Side-chain swaps in a minibinder against a tetratricopeptide repeat protein

The target is a tetratricopeptide repeat protein from Brachyspira pulli, possibly a single domain of it.

Target sequence: DKAIELDSNNTIAYYIRGLAKENLGQHFEAIKDYDKVIELDPNNSKTYLIRGNAKFNLRLYEEVIKDYDKAIELNPNNSNSYTYIFRGVSKENLGQYEEAIKDYNKAIELDHNYGNAYVRRGSAKCNLGQYEEAIKDYDKTIDLDPNNTDAYNGRGNAKYGLRKYQEAIKDYNKAIELDSNNTIAYY

The site spans several helices and their connecting loops, and the design facing it is a helical minibinder of 68 residues.

Starting design: ESEESASERQREREERRMLLLMFLDELKDLKEELEGMDDDEENRVMKVIVEILMERAFKKLDDVDADN

Computed backbone of the complex, before any changes:
């Protein structure tokens, strides 16, 4: 790390040091630098986003949500589909499935063709027992990416929840087939 | 290896990929901000550091995609 060069560029120097620490996987130390950036410039939407990302790497989900909330409040147009996906995942990890679905809906609004948002929404719907609606989301993921192993596993789980066991097995078998093709080096 | 373990690894890989893409977008924005500032020695050093971080992040992204 370069020593912090003081005065008019201190905010940028702290920010770059945080980014470098994050590039090295030092997420906790990067957060300290991002904290300093926010202290010096509390209205910097981008810094709240990147701090939230570092906190996500540390699985600090409640703090992730707070940082993303602030970032979105400060600049709604600077948020992309991934921001809403990560906030939704954080809410899902806290058991807030209905709130997570709202975030996944927003992510899908911003990018209708991002299949991972649909697979995440389907997973949250399964946790709420909404199996038929979850299947529709998994179907969309599979339509967008026929090789998405997670979507086949998720659709199998939803079908299992509906007691459609033979249909679930077909989906599980497809997931196994895709996993074997992608991980053939295990054998 | 259970299918749930494989799904968890895929989800983690996708999360890592998304985080790298967001990180790269931020580095690109920062690079543009620095290019708009006065060209002094500190600014040039910061630009070099940002370029290095972008190159390393792209390599990490390639590694994530190759592990698919």
């Amino acid at each position: 790390d370069k020593a912090i060069e003081l005065d008019s560029n201190n905010t940028i120097a702290y920010y770059i040091r945080g980014l470098a620490k994050e590039n090295l996987g030092q997420h906790f130390e990067a957060i300290k630098d991002y904290d300093k950036v926010i202290e010096l410039d509390p209205n910097n939407s981008k810094t709240y986003l990147i701090r939230g990302n570092a906190k996500f790497n540390l699985r600090l989900y409640e703090e992730v949500i707070k940082d993303y909330d602030k970032a979105i409040e400060l600049n709604p147009n600077n948020s992309n589909s991934y921001t809403y996906i990560f906030r939704g995942v954080s809410k899902e990890n806290l058991g807030q499935y209905e709130e997570a679905i709202k975030d996944y809906n927003k992510a899908i609004e911003l990018d209708h063709n991002y299949g991972n948002a649909y697979v995440r929404r389907g997973s949250a719907k399964c946790n709420l027992g909404q199996y038929e609606e979850a299947i529709k989301d998994y179907d969309k993921t599979i339509d967008l990416d026929p090789n998405n192993t997670d979507a086949y596993n998720g659709r199998g789980n939803a079908k299992y929840g509906l007691r459609k066991y033979q249909e679930a097995i077909k989906d599980y078998n497809k997931a196994i087939e895709l996993d074997s093709n992608n991980t053939i080096a295990y054998y | 290896e259970s299918e749930e373990s494989a799904s968890e690894r895929q989800r983690e890989r996708e999360e890592r990929r998304m985080l790298l893409l967001m990180f790269l977008d931020e580095l690109k924005d920062l690079k543009e901000e620095l290019e708009g500032m006065d060209d002094d020695e500190e600014n040039r050093v910061m630009k070099v550091i940002v370029e290095i971080l972008m190159e390393r992040a792209f390599k990490k992204l390639d590694d994530v995609d190759a592990d698919n």

Target Ile12, Ile16 and Leu19 form a hydrophobic patch at one end of the site. Phe56, Tyr82 and Phe86 make the middle aromatic, and Arg120, Asp150 and Asp179 bring charge toward the other end. The binder's first helix runs along this surface, while its second meets the hydrophobic patch.

All structures and binding outcomes here are computed predictions, not measurements. Each variant is made from and compared with the parent, the best design so far.

1. R11S with M18I ranks worse than the starting design. Binder Arg11 forms a salt bridge with target Asp150, which the short serine hardly reaches. Binder Met18 lies against target Tyr82, Ile85, Phe86 and Tyr114, whereas the branched isoleucine keeps only Tyr82 and Phe86. Binder Gln10 also loses its hydrogen bonds to the target. Either swap could be responsible, and neither is kept.

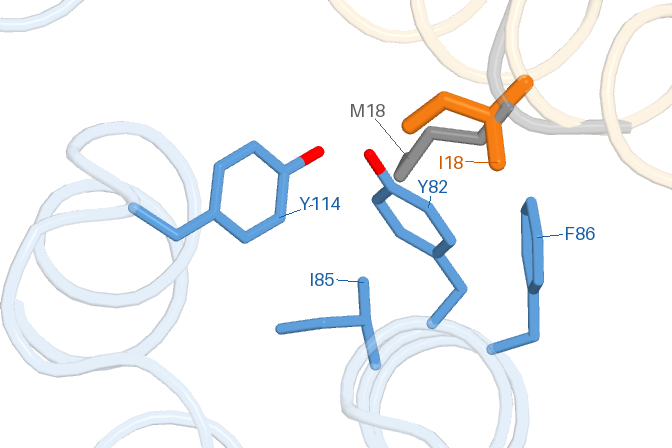
M18I beside target Tyr82, Ile85, Phe86 and Tyr114, with the old side chain gray, the new one orange and target residues blue. The close-ups each come from a single predicted structure, whose polar contacts are dashed; the text goes by what most predictions agree on, which may be fewer bonds.

2. The variant carrying F23Y and R56E is predicted to bind better. Like the phenylalanine, binder Tyr23 rests against target Leu19 and Glu22, but it gives up packing with Asn23 and adds a hydrogen bond to the Leu19 backbone. Binder Glu56 hydrogen-bonds to target Asn23, where arginine only packed, and binder Lys60 gains a further bond to that residue. Better pairing of polar groups plausibly explains the gain. Both swaps pass into the new parent.

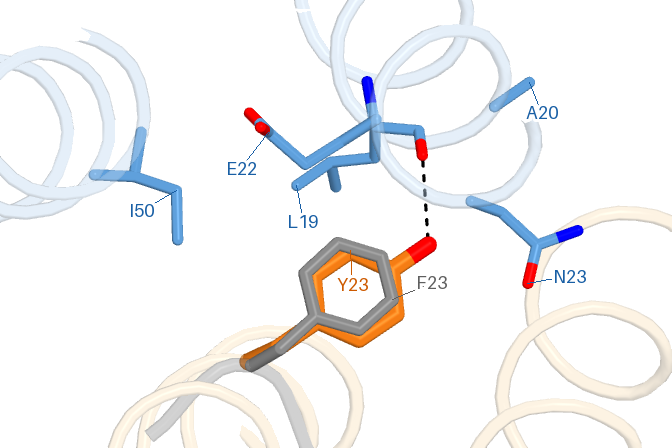
F23Y with target Leu19, Ala20, Glu22 and Asn23.

3. For L30W plus N43Y, the predicted effect is negative. Binder Leu30 sits against target Tyr15 and Ile16; tryptophan keeps Tyr15 but trades Ile16 for Ile12. Binder position 43 only grazes the target with either side chain. The bulky indole may shift the local fit, since binder Tyr23 also loses target Glu22. The parent stays.

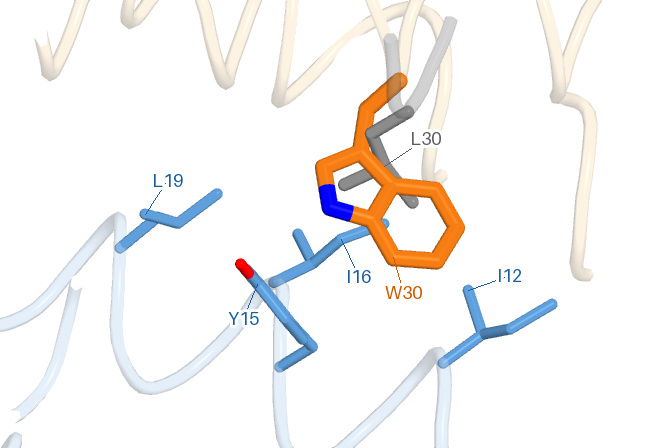
L30W among target Ile12, Tyr15, Ile16 and Leu19.

4. Combining R11H and K60L gives a variant that ranks far worse. Binder His11 still touches target Asp150, but a hydrogen bond replaces the salt bridge. Binder Leu60 cannot make the lysine's hydrogen bonds to target Asn23, and binder Ser7 and Gln10 lose theirs as well. Losing polar contacts at both ends of the site may account for the large drop.

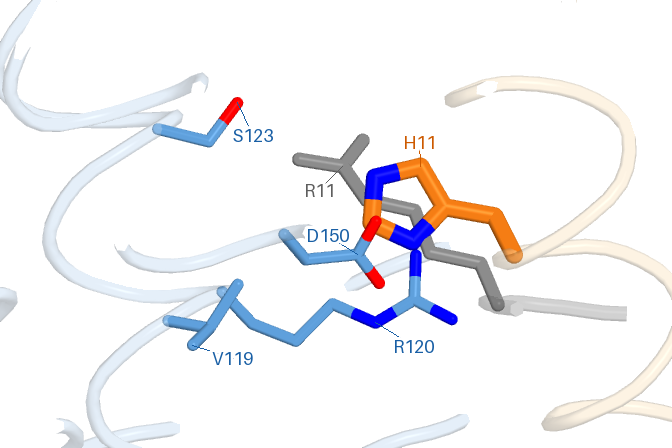
R11H near target Val119, Arg120, Ser123 and Asp150.

5. E15Q together with Y23H is predicted to bind worse. Neutral Gln15 on the binder stays against target Phe56 and Phe86 but loses both the salt bridge and the packing with Arg120. Binder His23 hydrogen-bonds to target Asn23 instead of the Leu19 backbone and no longer rests on Glu22. New contacts from neighboring binder residues apparently do not compensate, and the two swaps' shares cannot be separated.

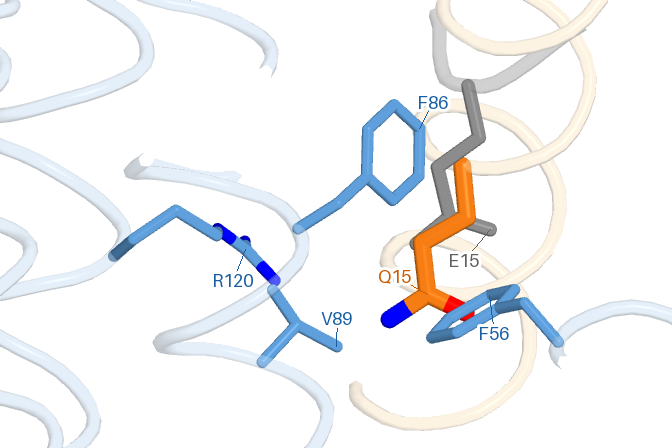
E15Q with target Phe56, Phe86, Val89 and Arg120.

6. The pair E15I and L21M has a negative predicted effect. Binder Ile15 keeps the glutamate's contacts with target Phe56 and Phe86 but lets go of Arg120. Binder Met21 only brushes target Tyr82, against which leucine was seated. Each swap removes an interaction without supplying another, so either may contribute.

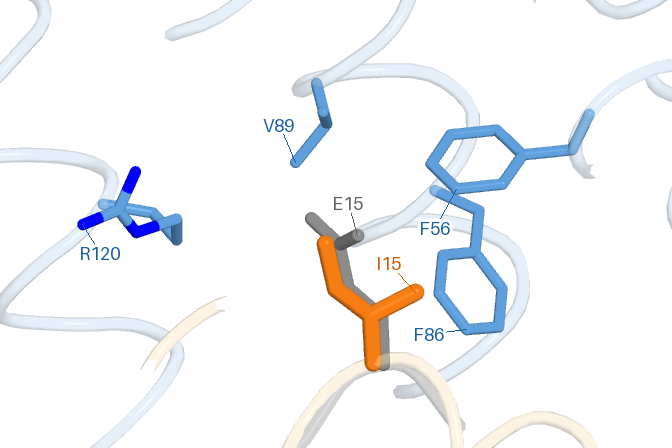
E15I facing target Phe56, Phe86, Val89 and Arg120.

7. With A6K and M46F, the design ranks better. Binder Ala6 merely touches target Asp179, while lysine adds a salt bridge to it. Binder Phe46 meets the same target residues as the methionine, Ile12, Ala13 and Ile16, and its rigid ring may cover them more fully. Elsewhere, binder Glu14 gains a hydrogen bond to target Asn116 as binder Gln10 loses its bonds. The credit belongs to the pair, and this variant becomes the parent.

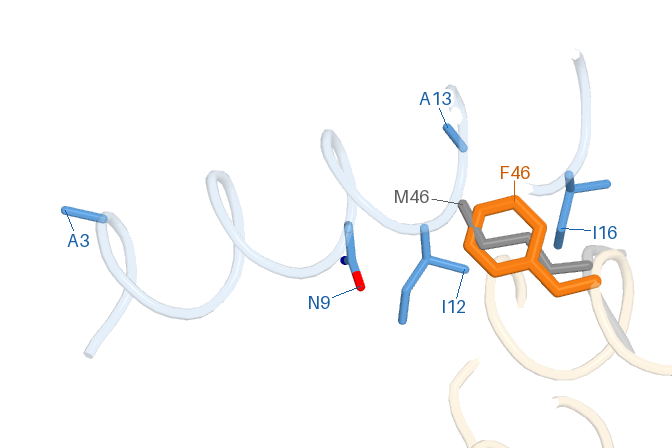
M46F beside target Asn9, Ile12, Ala13 and Ile16.

8. S7A and Q10E leave predicted binding about the same. Alanine lacks the hydroxyl of binder Ser7, and the hydrogen bond to target Asn153 disappears. Binder position 10, already marginal, has no lasting contact as glutamate. A new salt bridge between binder Glu14 and target Arg120 may offset the loss, or the serine's bond may matter little. The parent is retained.

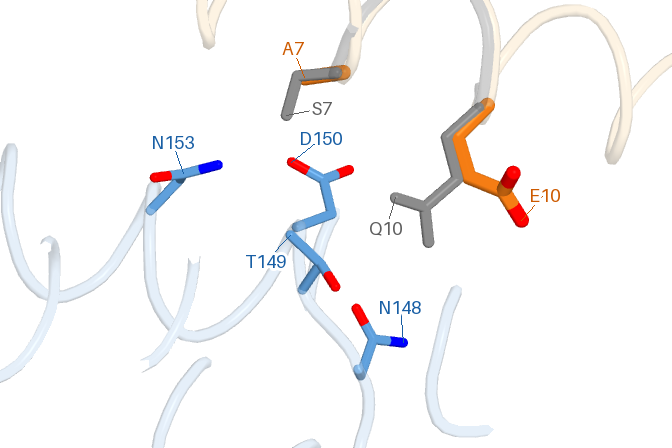
S7A and Q10E with target Asn148, Thr149, Asp150 and Asn153.

9. The predicted effect of S2P with E26A is neutral. Binder position 2 has no stable partner before or after. Trimming binder Glu26 to alanine removes a hydrogen bond to target Tyr15 and packing against target Lys46, while the backbone of binder Glu3 picks up a bond to target Asn153. The glutamate's contacts seem dispensable here, but neither swap is carried forward.

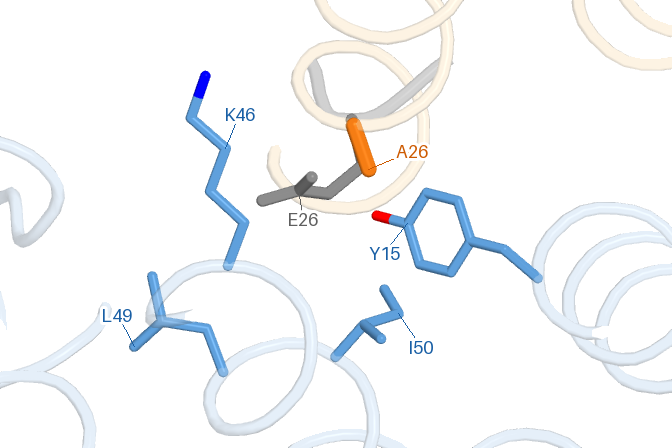
E26A near target Tyr15, Lys46, Leu49 and Ile50.

10. L19S paired with Y23H ranks worse. Binder Leu19 fits against target Asn53 and Phe86; serine keeps Phe86 and hydrogen-bonds to Asn57 but leaves Asn53. Binder His23 again exchanges the bond to the target Leu19 backbone for one to target Asn23, and binder Glu15 slips off target Phe86. Both His23 variants fall behind, which suggests that tyrosine suits the position better, though neither isolates that swap.

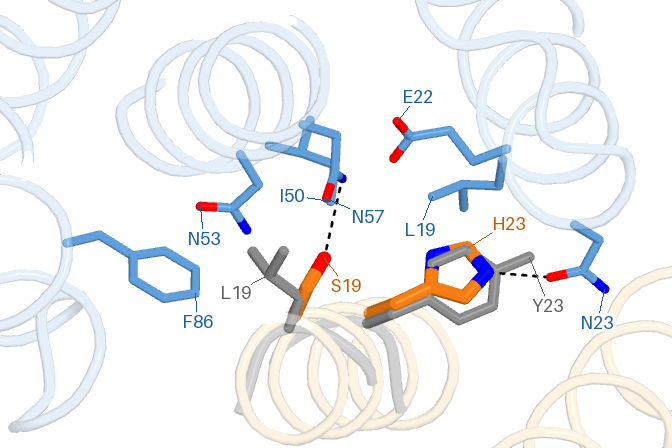
Y23H and L19S with target Leu19, Glu22, Asn23, Asn53, Asn57 and Phe86.

11. The E15K and E26D variant is predicted to bind far worse. Binder Lys15 puts a positive charge where glutamate paired with target Arg120, and it loses both Arg120 and Phe86, keeping only Phe56. Binder Asp26 preserves the hydrogen bond to target Tyr15 but leaves target Lys46. Since alanine at binder position 26 is tolerated in variant 9, charge repulsion at position 15 is the likelier cause.

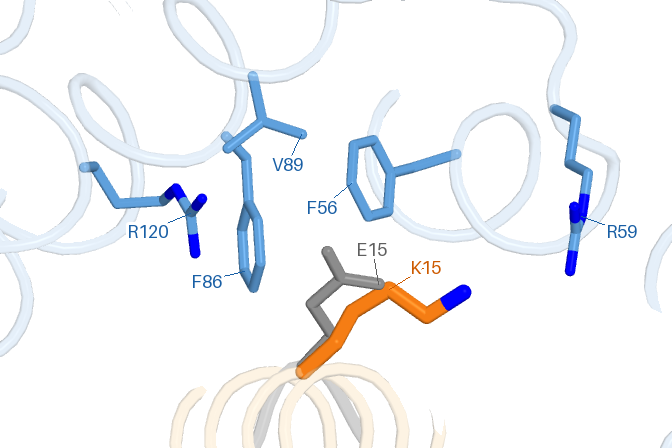
E15K among target Phe56, Arg59, Phe86, Val89 and Arg120.

12. E15L with M18L ranks about level with the parent. Binder Leu15 forfeits the salt bridge, yet stays against target Phe56, Phe86 and Arg120 and also reaches Val89. Binder Leu18 keeps the methionine's partners apart from target Ile85. Hydrophobic packing at position 15 can apparently stand in for the charge pair: glutamine, isoleucine and lysine all lose target Arg120, whereas leucine holds on to it. The parent is unchanged.

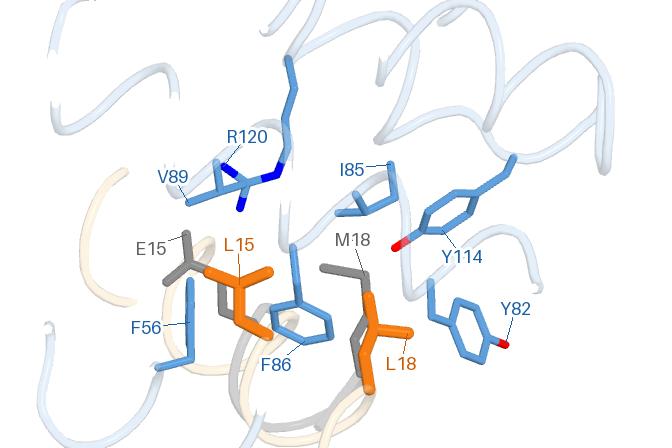
E15L and M18L with target Phe56, Tyr82, Ile85, Phe86, Val89, Tyr114 and Arg120.

13. Swapping in L19V and D25Q has a negative predicted effect. The shorter binder Val19 touches target Phe86 but no longer Asn53. Binder Asp25 only skims target Asn80, and glutamine makes no persistent contact. Valine and serine at position 19 both lose target Asn53, so leucine's reach probably matters.

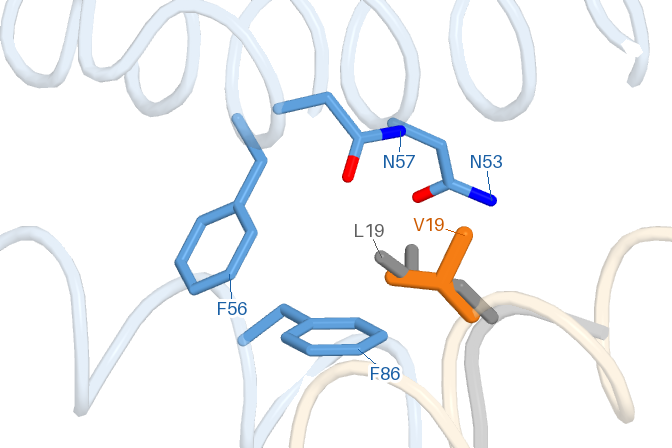
L19V beside target Asn53, Phe56, Asn57 and Phe86.

14. M18H plus A66L is predicted to bind worse. Binder His18 keeps the methionine's aromatic partners, adds target Asn116 and hydrogen-bonds to Tyr114, but loses Ile85. Binder Ser7 also drops its bond to target Asn153, while binder position 66 stays out of the interface. Leu18 loses Ile85 too without an evident penalty, so the cost may lie in burying a polar ring in a hydrophobic spot.

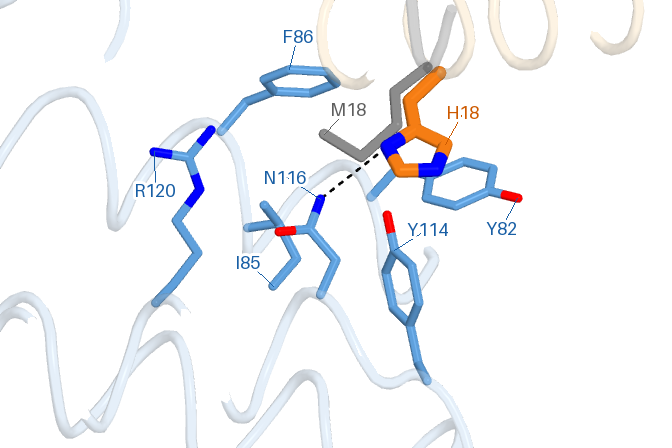
M18H with target Tyr82, Ile85, Phe86, Tyr114 and Asn116.

15. L27W combined with E42F ranks far worse. In the parent, binder Leu27 and Glu42 make only glancing contact with target Leu19 and Asn9, respectively. The variant cannot be placed reliably on the target, so contacts do not explain the result. The large aromatic side chains might disturb the binder's fold or its fit, but that is conjecture.

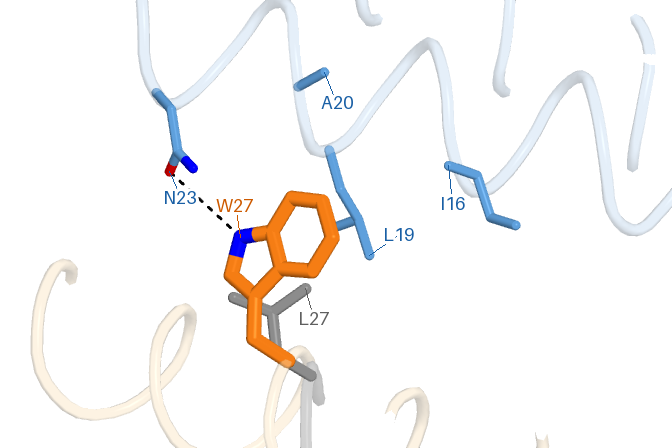
L27W near target Ile16, Leu19, Ala20 and Asn23.

The best design overall is variant 7, which carries A6K, F23Y, M46F and R56E. It ranks better than the starting design, and its interface is modelled with confidence.

Final design: ESEESKSERQREREERRMLLLMYLDELKDLKEELEGMDDDEENRVFKVIVEILMEEAFKKLDDVDADN

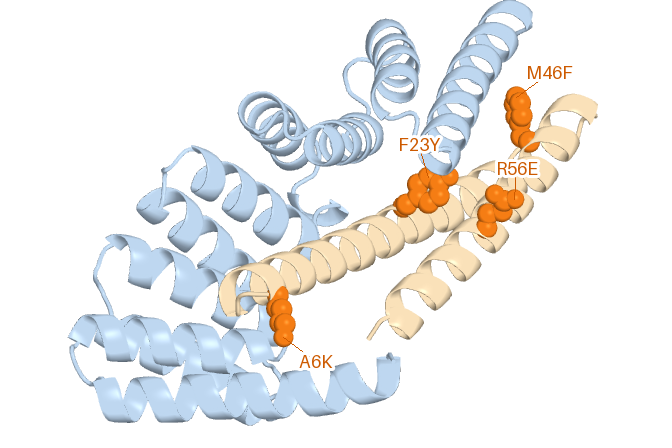
The whole final complex, with the target pale blue, the binder pale orange and side chains that differ from the start as orange spheres.

Because the swaps come in pairs, what this target wants at any one position is an inference. Over its aromatic middle, the predictions favor nonpolar binder side chains with enough reach: methionine, or perhaps leucine, at 18 and leucine at 19 and 21, alongside the untested Met22. Binder position 15 does best when it touches both the target phenylalanines and Arg120, as glutamate and leucine do. On the hydrophobic patch around target Ile16, the favored binder residues are Leu30 and Phe46.

Around this core, the predictions favor matched polar partners: binder Tyr23 for the target Leu19 backbone, binder Glu56 and Lys60 for target Asn23, and binder Lys6 and Arg11 for target Asp179 and Asp150. Binder positions 2, 7, 10 and 26 appear more forgiving. The predictions argue against a positive charge at binder position 15, shorter side chains at 11 or 19, isoleucine at 15 or 18, histidine at 18 or 23, leucine at 60 and tryptophan at 27 or 30.